Mutational analysis of a minibinder against ribosomal protein uS11

The target was bacterial small ribosomal subunit protein uS11: MKSKDKVKKKQAIPSFAIVSIVAGFNNTLITIAGSDGRVICRGSTGVVGFKGARRSTPYAASIAADKVGKDAYALGVREVAVKLKGPGQGRISAVKSLRSAGLKISSITDVTPIPHNGCRPRKRRRG

The starting design was a helical minibinder of 76 residues: SHNEEEELELDARRMIRGLAEPLLELAEIMIEKGKASKEYLQELKDVFQDFAEEVGYPEGIEEFNARIDAIEKRLQ

Here is the predicted structure of the unmutated complex.
């Protein structure tokens, strides 16, 4: 009745994790890390098959986030704090997909260091 | 167009930095608590490598790998 070969899982995955969504102009990257700093799941719009500029679309981000979120849920994650970075348009769609995958969003923080003025046509400076 | 290439390179560097900085902050906390290992730090390097290849900018991770090496040495 008992079949103990060895410890099957050496640590419980925390139910709370930190999600980083980094949205660039040509890609959206997603990581989910536990409070212990270990990456639990990761993905990107490129990994799920999107190419070129489509990798930065809201639809691509939603597909990537759905996959990563469902993987995290299956591992035991239930609640996440989300950190959003970058100018890409898939940030909100990714958050919505994480919630639809079953994760409770405890906070959303935009930590983008890049200025909001993306309309500067050139950045060349001499002094 | 050279301006487009510069913008794409800057975007890739920002993306890699955006992923790496939160993980490095956690790594420093875990090392201060005595809960990190060389294996854990190598796992971070592997994550950075995967994403650097995804965005086509492998040179973008050299800074962060060096920071991991420095973190490891500071806590011995």
């Amino acid at each position: 009745m008992k079949s103990k070969d060895k410890v099957k899982k050496k640590q419980a995955i925390p139910s709370f994790a930190i999600v980083s969504i980094v949205a660039g102009f040509n890609n959206t990257l997603i990581t989910i890390a536990g409070s212990d700093g270990r990456v639990i799941c990761r993905g990107s719009t490129g990994v799920v098959g999107f190419k070129g500029a489509r990798r930065s679309t809201p639809y691509a981000a939603s597909i990537a986030a759905d996959k990563v979120g469902k993987d995290a849920y299956a591992l035991g994650v239930r609640e996440v704090a989300v950190k959003l970075k970058g100018p890409g348009q898939g940030r909100i769609s990714a958050v919505k997909s994480l919630r639809s995958a079953g994760l409770k969003i405890s906070s959303i923080t935009d930590v983008t260091p890049i200025p909001h003025n993306g309309c500067r046509p050139r950045k060349r400076r001499r002094g | 167009s050279h301006n487009e290439e510069e913008e794409l390179e800057l975007d890739a560097r920002r993306m890699i930095r955006g992923l790496a900085e939160p993980l490095l902050e956690l790594a420093e906390i875990m090392i201060e608590k005595g809960k990190a290992s060389k294996e854990y730090l190598q796992e971070l390097k592997d994550v950075f490598q995967d994403f650097a290849e995804e965005v086509g900018y492998p040179e973008g991770i050299e800074e962060f790998n060096a920071r991991i090496d420095a973190i490891e040495k500071r806590l011995q």

The site comprised target strands bearing V22, L29, T31, R42 and K85, together with adjoining loops. The binder's first helix ran from the target's G24–N27 loop to its D36–V39 loop, while the second set acidic side chains against target R38 and R42. No binder was made or assayed, and all structures and outcomes were computed. Each mutant was built from, and compared with, the best design so far, termed the baseline.

The D50S mutant, altered in the second helix, was expected to bind more weakly than the baseline. The aspartate had formed a salt bridge with target R42, which the smaller serine probably could not replace, and no reliable binding mode emerged.

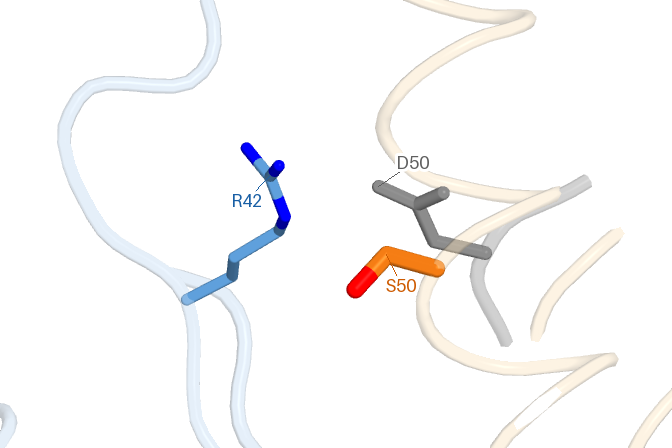
D50S beside target R42, with the old side chain gray, the new one orange and target residues blue. Dashes in these pictures mark polar contacts in a single prediction; the text counts only contacts that most of the models share.

E54L, also in the second helix, was predicted to be neutral and was not retained. Glutamate had hydrogen-bonded to target N27, S44 and the G46 backbone, whereas leucine rested against target L29. This hydrophobic contact may have offset the lost bonds, although binder F51 and V55 lost packing of their own.

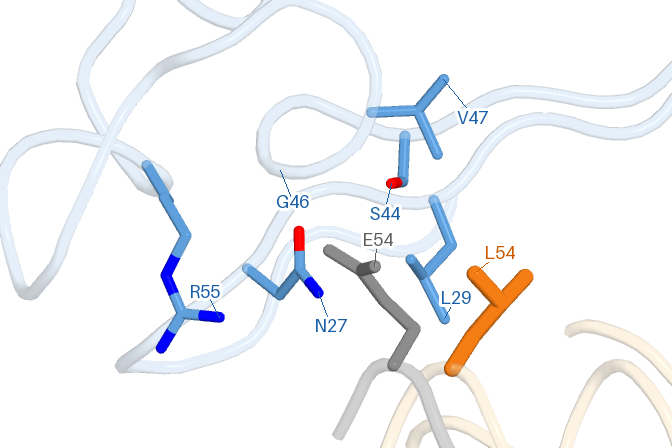
E54L among target N27, L29, S44 and G46.

With L23I in the first helix, the computed verdict was impaired binding. Leucine had lain against target V39, and the mutant could not be placed with confidence. Isoleucine is similarly hydrophobic but branches nearer the backbone, suggesting a problem of shape or helix stability.

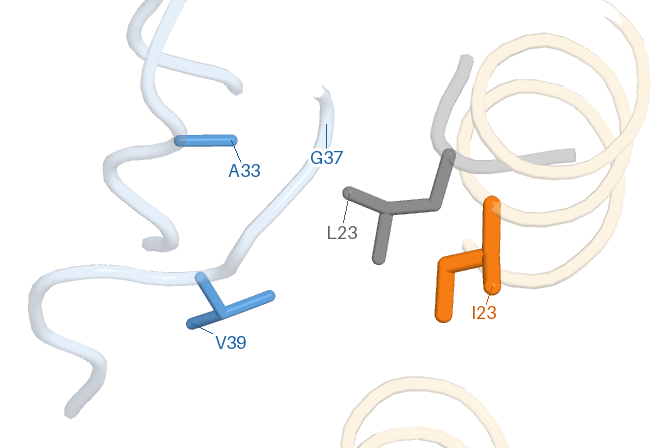
L23I, laid onto the earlier pose, near target A33, G37 and V39.

With S37A, E43Q and E54Y together, affinity was predicted to decrease, and the binding mode became uncertain. Binder S37, in a loop, had only grazed target R38, but E43 had formed a salt bridge with it. Losing that pairing, or putting a bulky ring where E54 had hydrogen-bonded, could have been responsible.

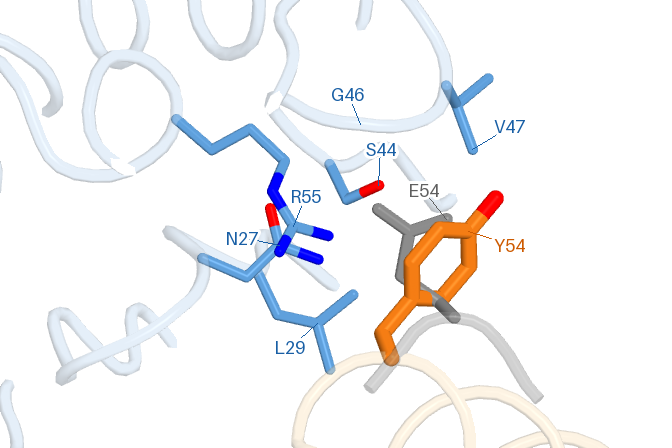
E54Y near target N27, L29, S44 and G46.

Against the baseline, R14E ranked higher for predicted binding and was carried forward. The first-helix arginine had made no lasting contact, whereas glutamate formed a salt bridge and a backbone hydrogen bond with target K85 and packed against target P113. An acid presumably suited the lysine's surroundings better than another positive charge.

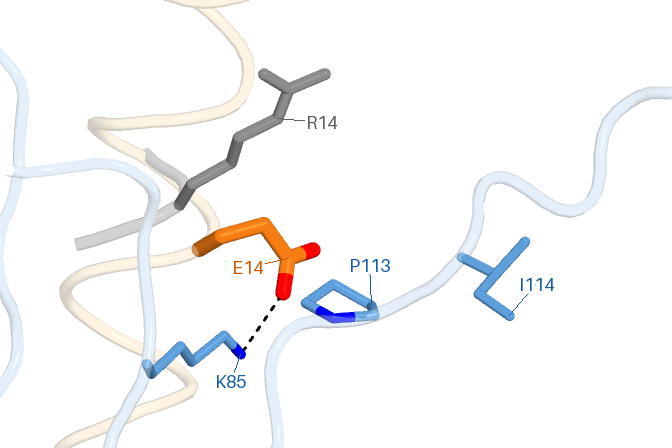
R14E beside target K85, P113 and I114.

The P22Q, L26S and M30K mutant was expected to bind far more weakly than the new baseline. Along the first helix, P22 had touched target K83, L26 target I18 and G37, and M30 target D36. No dependable complex was obtained, perhaps because the polar replacements removed much of this nonpolar surface.

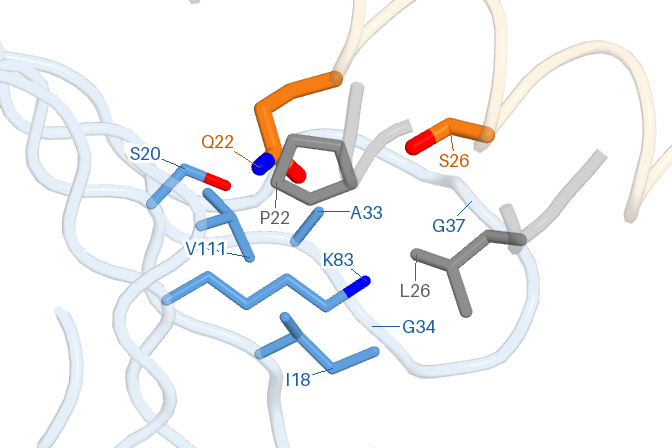
P22Q and L26S near target I18, G37 and K83.

L19R, L26V, F51M and E54K were evaluated jointly, and the prediction was strongly unfavorable. Binder L19 had covered target V22 and L29, and F51 had met target T31. Placing positive charges near these uncharged strand residues, on an already basic target, may explain why no convincing binding mode remained.

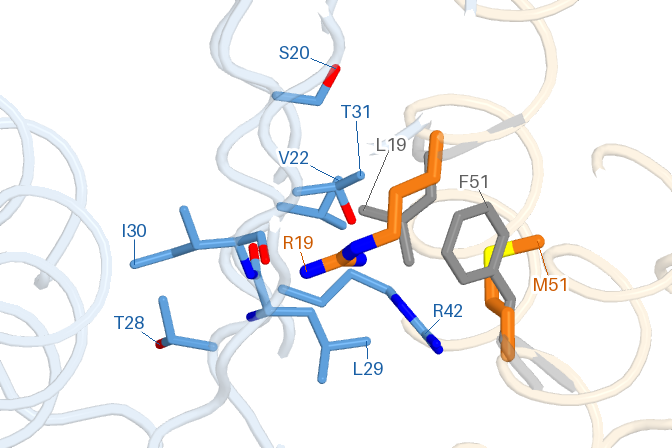
L19R and F51M, laid onto the earlier pose, over target V22, L29 and T31.

For E7D, E14S and L23Q, the modelled verdict was impairment. Binder position 7 made no steady contact with either side chain. Serine at 14 gave up the interactions with target K85 and P113, and glutamine at 23 only brushed target V39, where leucine had packed. Either loss could have contributed.

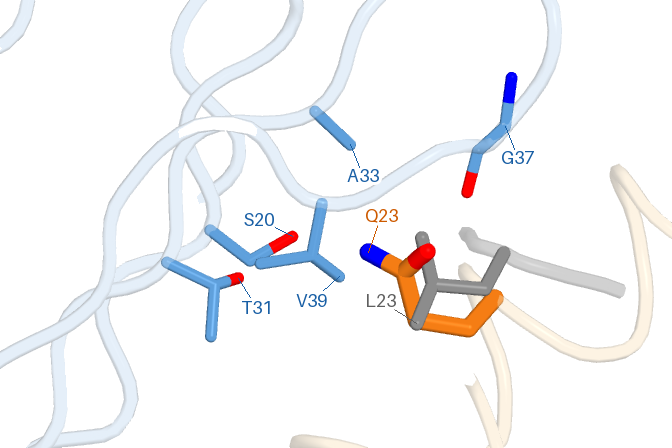
L23Q near target T31, A33, G37 and V39.

With E14D alone, affinity was predicted to fall sharply, and the binder had no well-defined placement. Aspartate kept the charge but was one methylene shorter, so the interaction with target K85 may have depended on reach as well as charge.

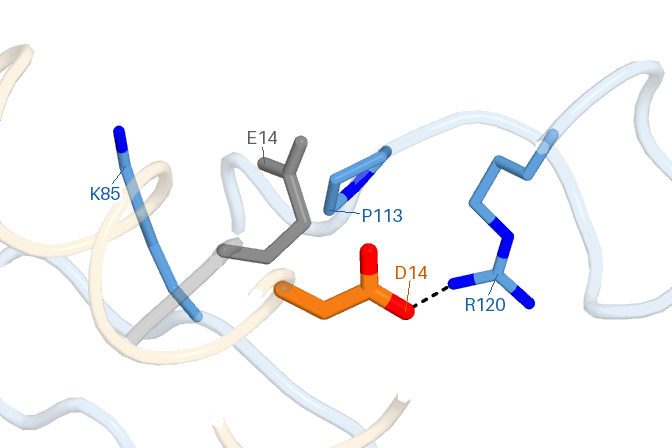
E14D near target K85, P113 and R120.

The D11L, L19F and E25A mutant ranked far below the baseline for predicted binding. In the first helix, it removed the aspartate that had hydrogen-bonded to the target F25 backbone, enlarged the residue over target V22, and deleted a salt bridge with target K83. No reliable structure resulted, and these effects could not be separated.

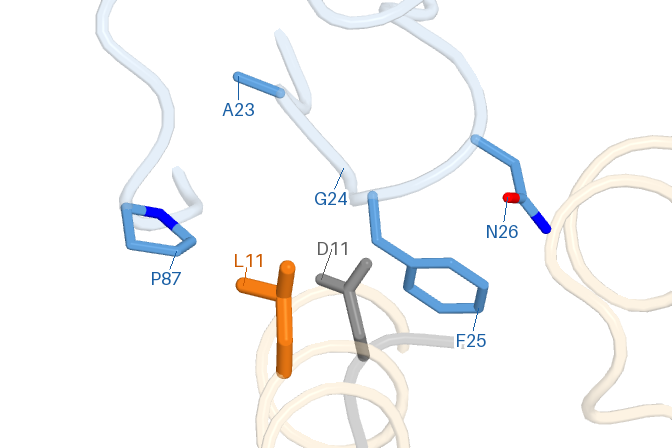
D11L beside target G24, F25 and N26.

The D50N mutant was expected to bind more strongly and became the baseline. Asparagine still packed against target R42 but formed no salt bridge, so the contacts did not explain the gain. Together with the serine result, this suggested that side-chain size mattered more here than charge.

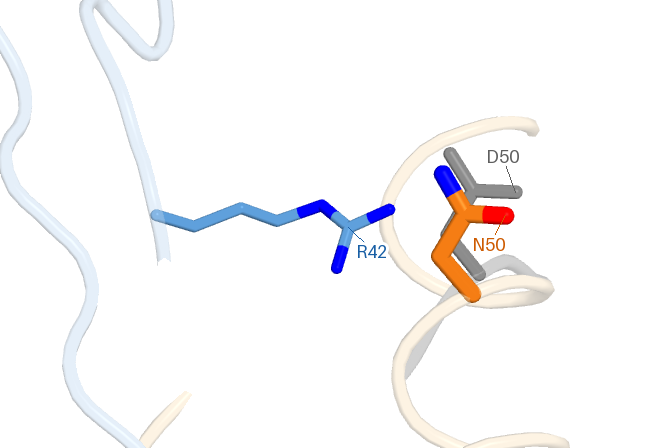
D50N beside target R42.

For D11L, M15I and E54V, the computed effect was strongly unfavorable, with no trustworthy binding mode. Binder D11 and M15 had fitted against the target loop around G24, and E54 had hydrogen-bonded to target S44. The branched replacements offered neither side-chain hydrogen bonds nor methionine's flexible reach, which plausibly loosened this end of the interface.

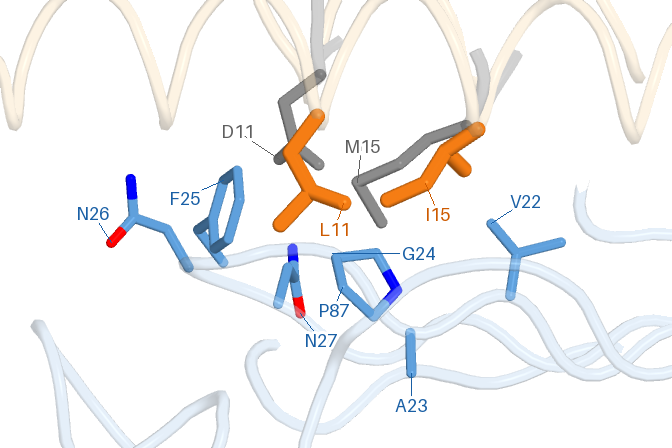
M15I and D11L, laid onto the earlier pose, near target V22, G24, F25 and N27.

When P22L, L26Y and Y40N were introduced, the predicted verdict was improvement, and all three were kept. Binder L22 met target S20 and K85 in place of K83. Y26 preserved leucine's packing, added target A33, and hydrogen-bonded to the target backbone at G34, G37 and R38, while N40 maintained the old contacts with target G37 and R38. The binder also shifted, bringing its L8 and D11 to target N26 but breaking the E14 salt bridge. Tyrosine's ring and hydroxyl seemed well matched to this junction of strand and loop, although its contribution was not isolated.

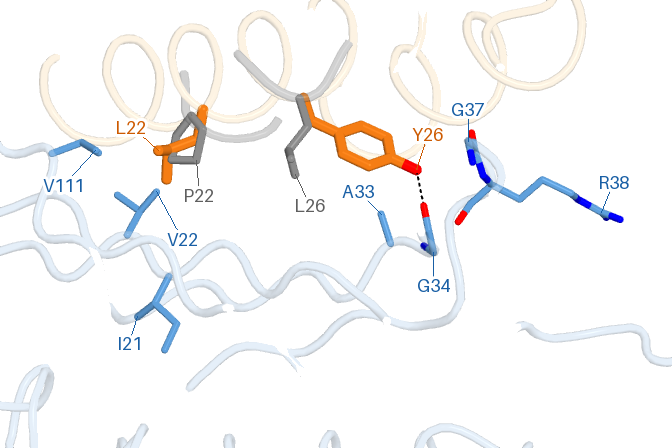
L26Y and P22L, with the old binder laid onto the new pose, near target A33, G34, G37 and R38.

With E54N, affinity was predicted to drop steeply, and no clear binding mode was found. Asparagine may have been too short to keep glutamate's hydrogen bond to target S44, and too polar to compensate by packing, as leucine apparently had in the starting design.

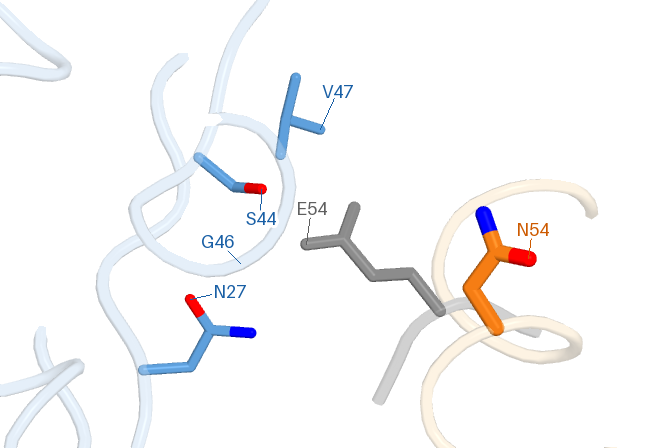
E54N, laid onto the earlier pose, near target N27, S44 and G46.

Relative to the baseline, the L10E, L23R, V47K and F51L mutant ranked far lower for modelled binding and could not be placed reliably. Binder L10 and L23 had made little or no contact, but binder V47 had packed against target V39 and R42, and F51 against target L29, R42 and G43. A lysine beside that arginine and the loss of the aromatic ring were both plausible penalties.

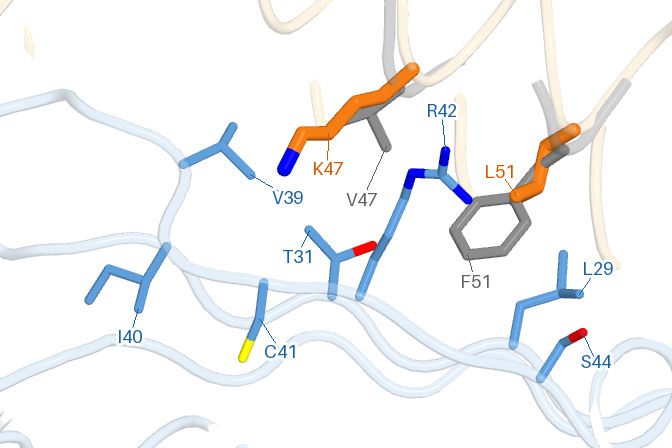
F51L and V47K, laid onto the earlier pose, near target L29, V39 and R42.

The E14R, F48V, N50D and E59Q mutant was expected to bind more strongly and was adopted, reversing two earlier mutations. Binder E14 had by then lost its contacts, and the restored arginine only grazed target F25. D50 regained its salt bridge with target R42, while binder positions 48 and 59 made no steady contact before or after. The earlier shift may have changed what positions 14 and 50 preferred, but no single mutation could be credited.

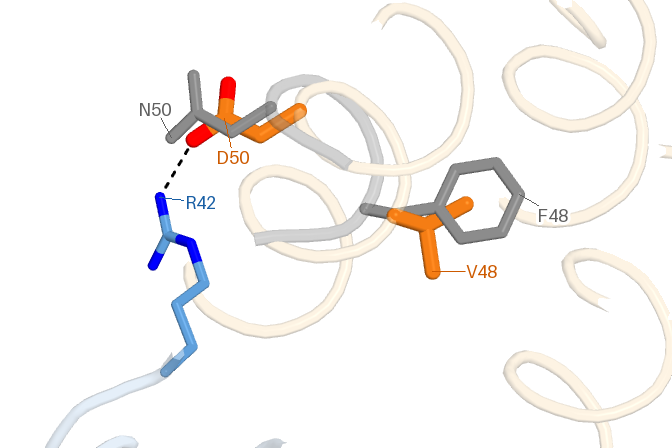
N50D and F48V, shown with target R42.

I16V, Y26M, V47W and V55Y together drew a strongly unfavorable prediction and gave no credible complex. Binder I16 had scarcely reached target L29, so the other mutations seemed likelier causes. Methionine could not reproduce tyrosine's hydrogen bonds to the target loop, and large rings replacing the second-helix valines may have crowded target V39 and L29.

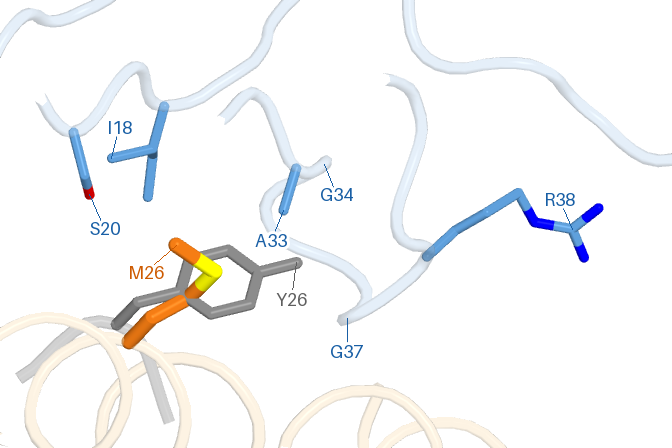
Y26M among target I18, A33, G34, G37 and R38.

For L19Y, the computed verdict was severe impairment. Tyrosine kept leucine's contact with target V22 and added a hydrogen bond to target T31, which binder V47 no longer touched. These contacts did not account for so large a loss, although burying a bulky, partly polar ring may have been costly.

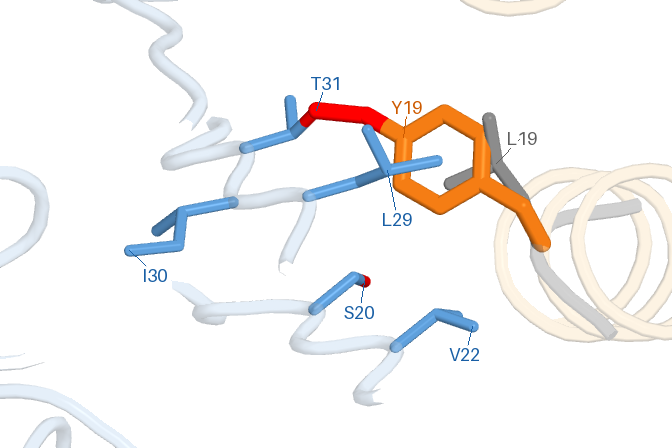
L19Y over target V22, L29 and T31.

With L23Q, Y26F, I29V and N40R, affinity was predicted to decrease greatly. Binder Q23 gained a hydrogen bond to target S20, and position 29 stayed out of contact. R40 formed a salt bridge with target D36 and a hydrogen bond to target Q11. However, binder positions 26 and 40 both lost their hydrogen bonds to the target loop's backbone, suggesting that the new contacts were poor substitutes.

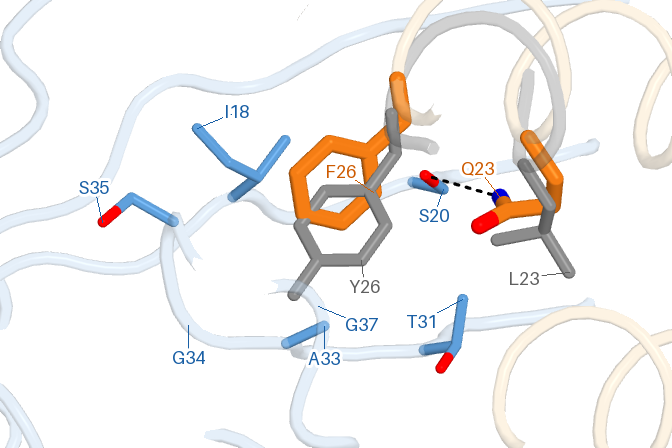
Y26F and L23Q near target I18, S20, A33, S35 and G37.

The best design overall carried P22L, L26Y, Y40N, F48V and E59Q, and was predicted to bind far better than the starting design, with a confidently modelled interface. Its sequence was: SHNEEEELELDARRMIRGLAELLLEYAEIMIEKGKASKENLQELKDVVQDFAEEVGYPQGIEEFNARIDAIEKRLQ

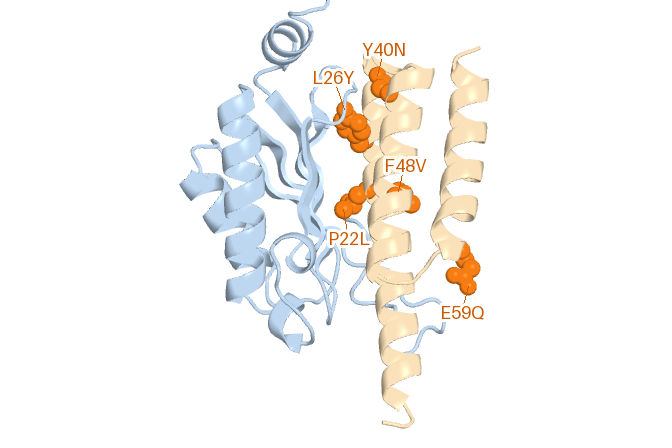
The final complex, with the target pale blue, the binder pale orange and side chains that differ from the start as orange spheres.

Taken together, the predictions favored a binder that hydrogen-bonded to the backbone of both target loops, using D11 at target F25 and N26, and Y26 and N40 around target G37. Between these anchors, the binder's hydrophobic M15, L19, L22, V47, F51 and V55 covered the strands. Along the second helix, binder E43 and D50 paired with target R38 and R42, with asparagine also suitable at 50, and the long E54 side chain reached target N27 and S44. Glutamate at binder position 14 appeared useful only while it could reach target K85. The predictions disfavored tyrosine at binder position 19, isoleucine at 23, and the shortening mutations E14D, D50S and E54N. On the weaker evidence of combined mutations, they also argued against removing the polar groups of binder D11 or Y26, or placing positive charges in the hydrophobic center of the interface.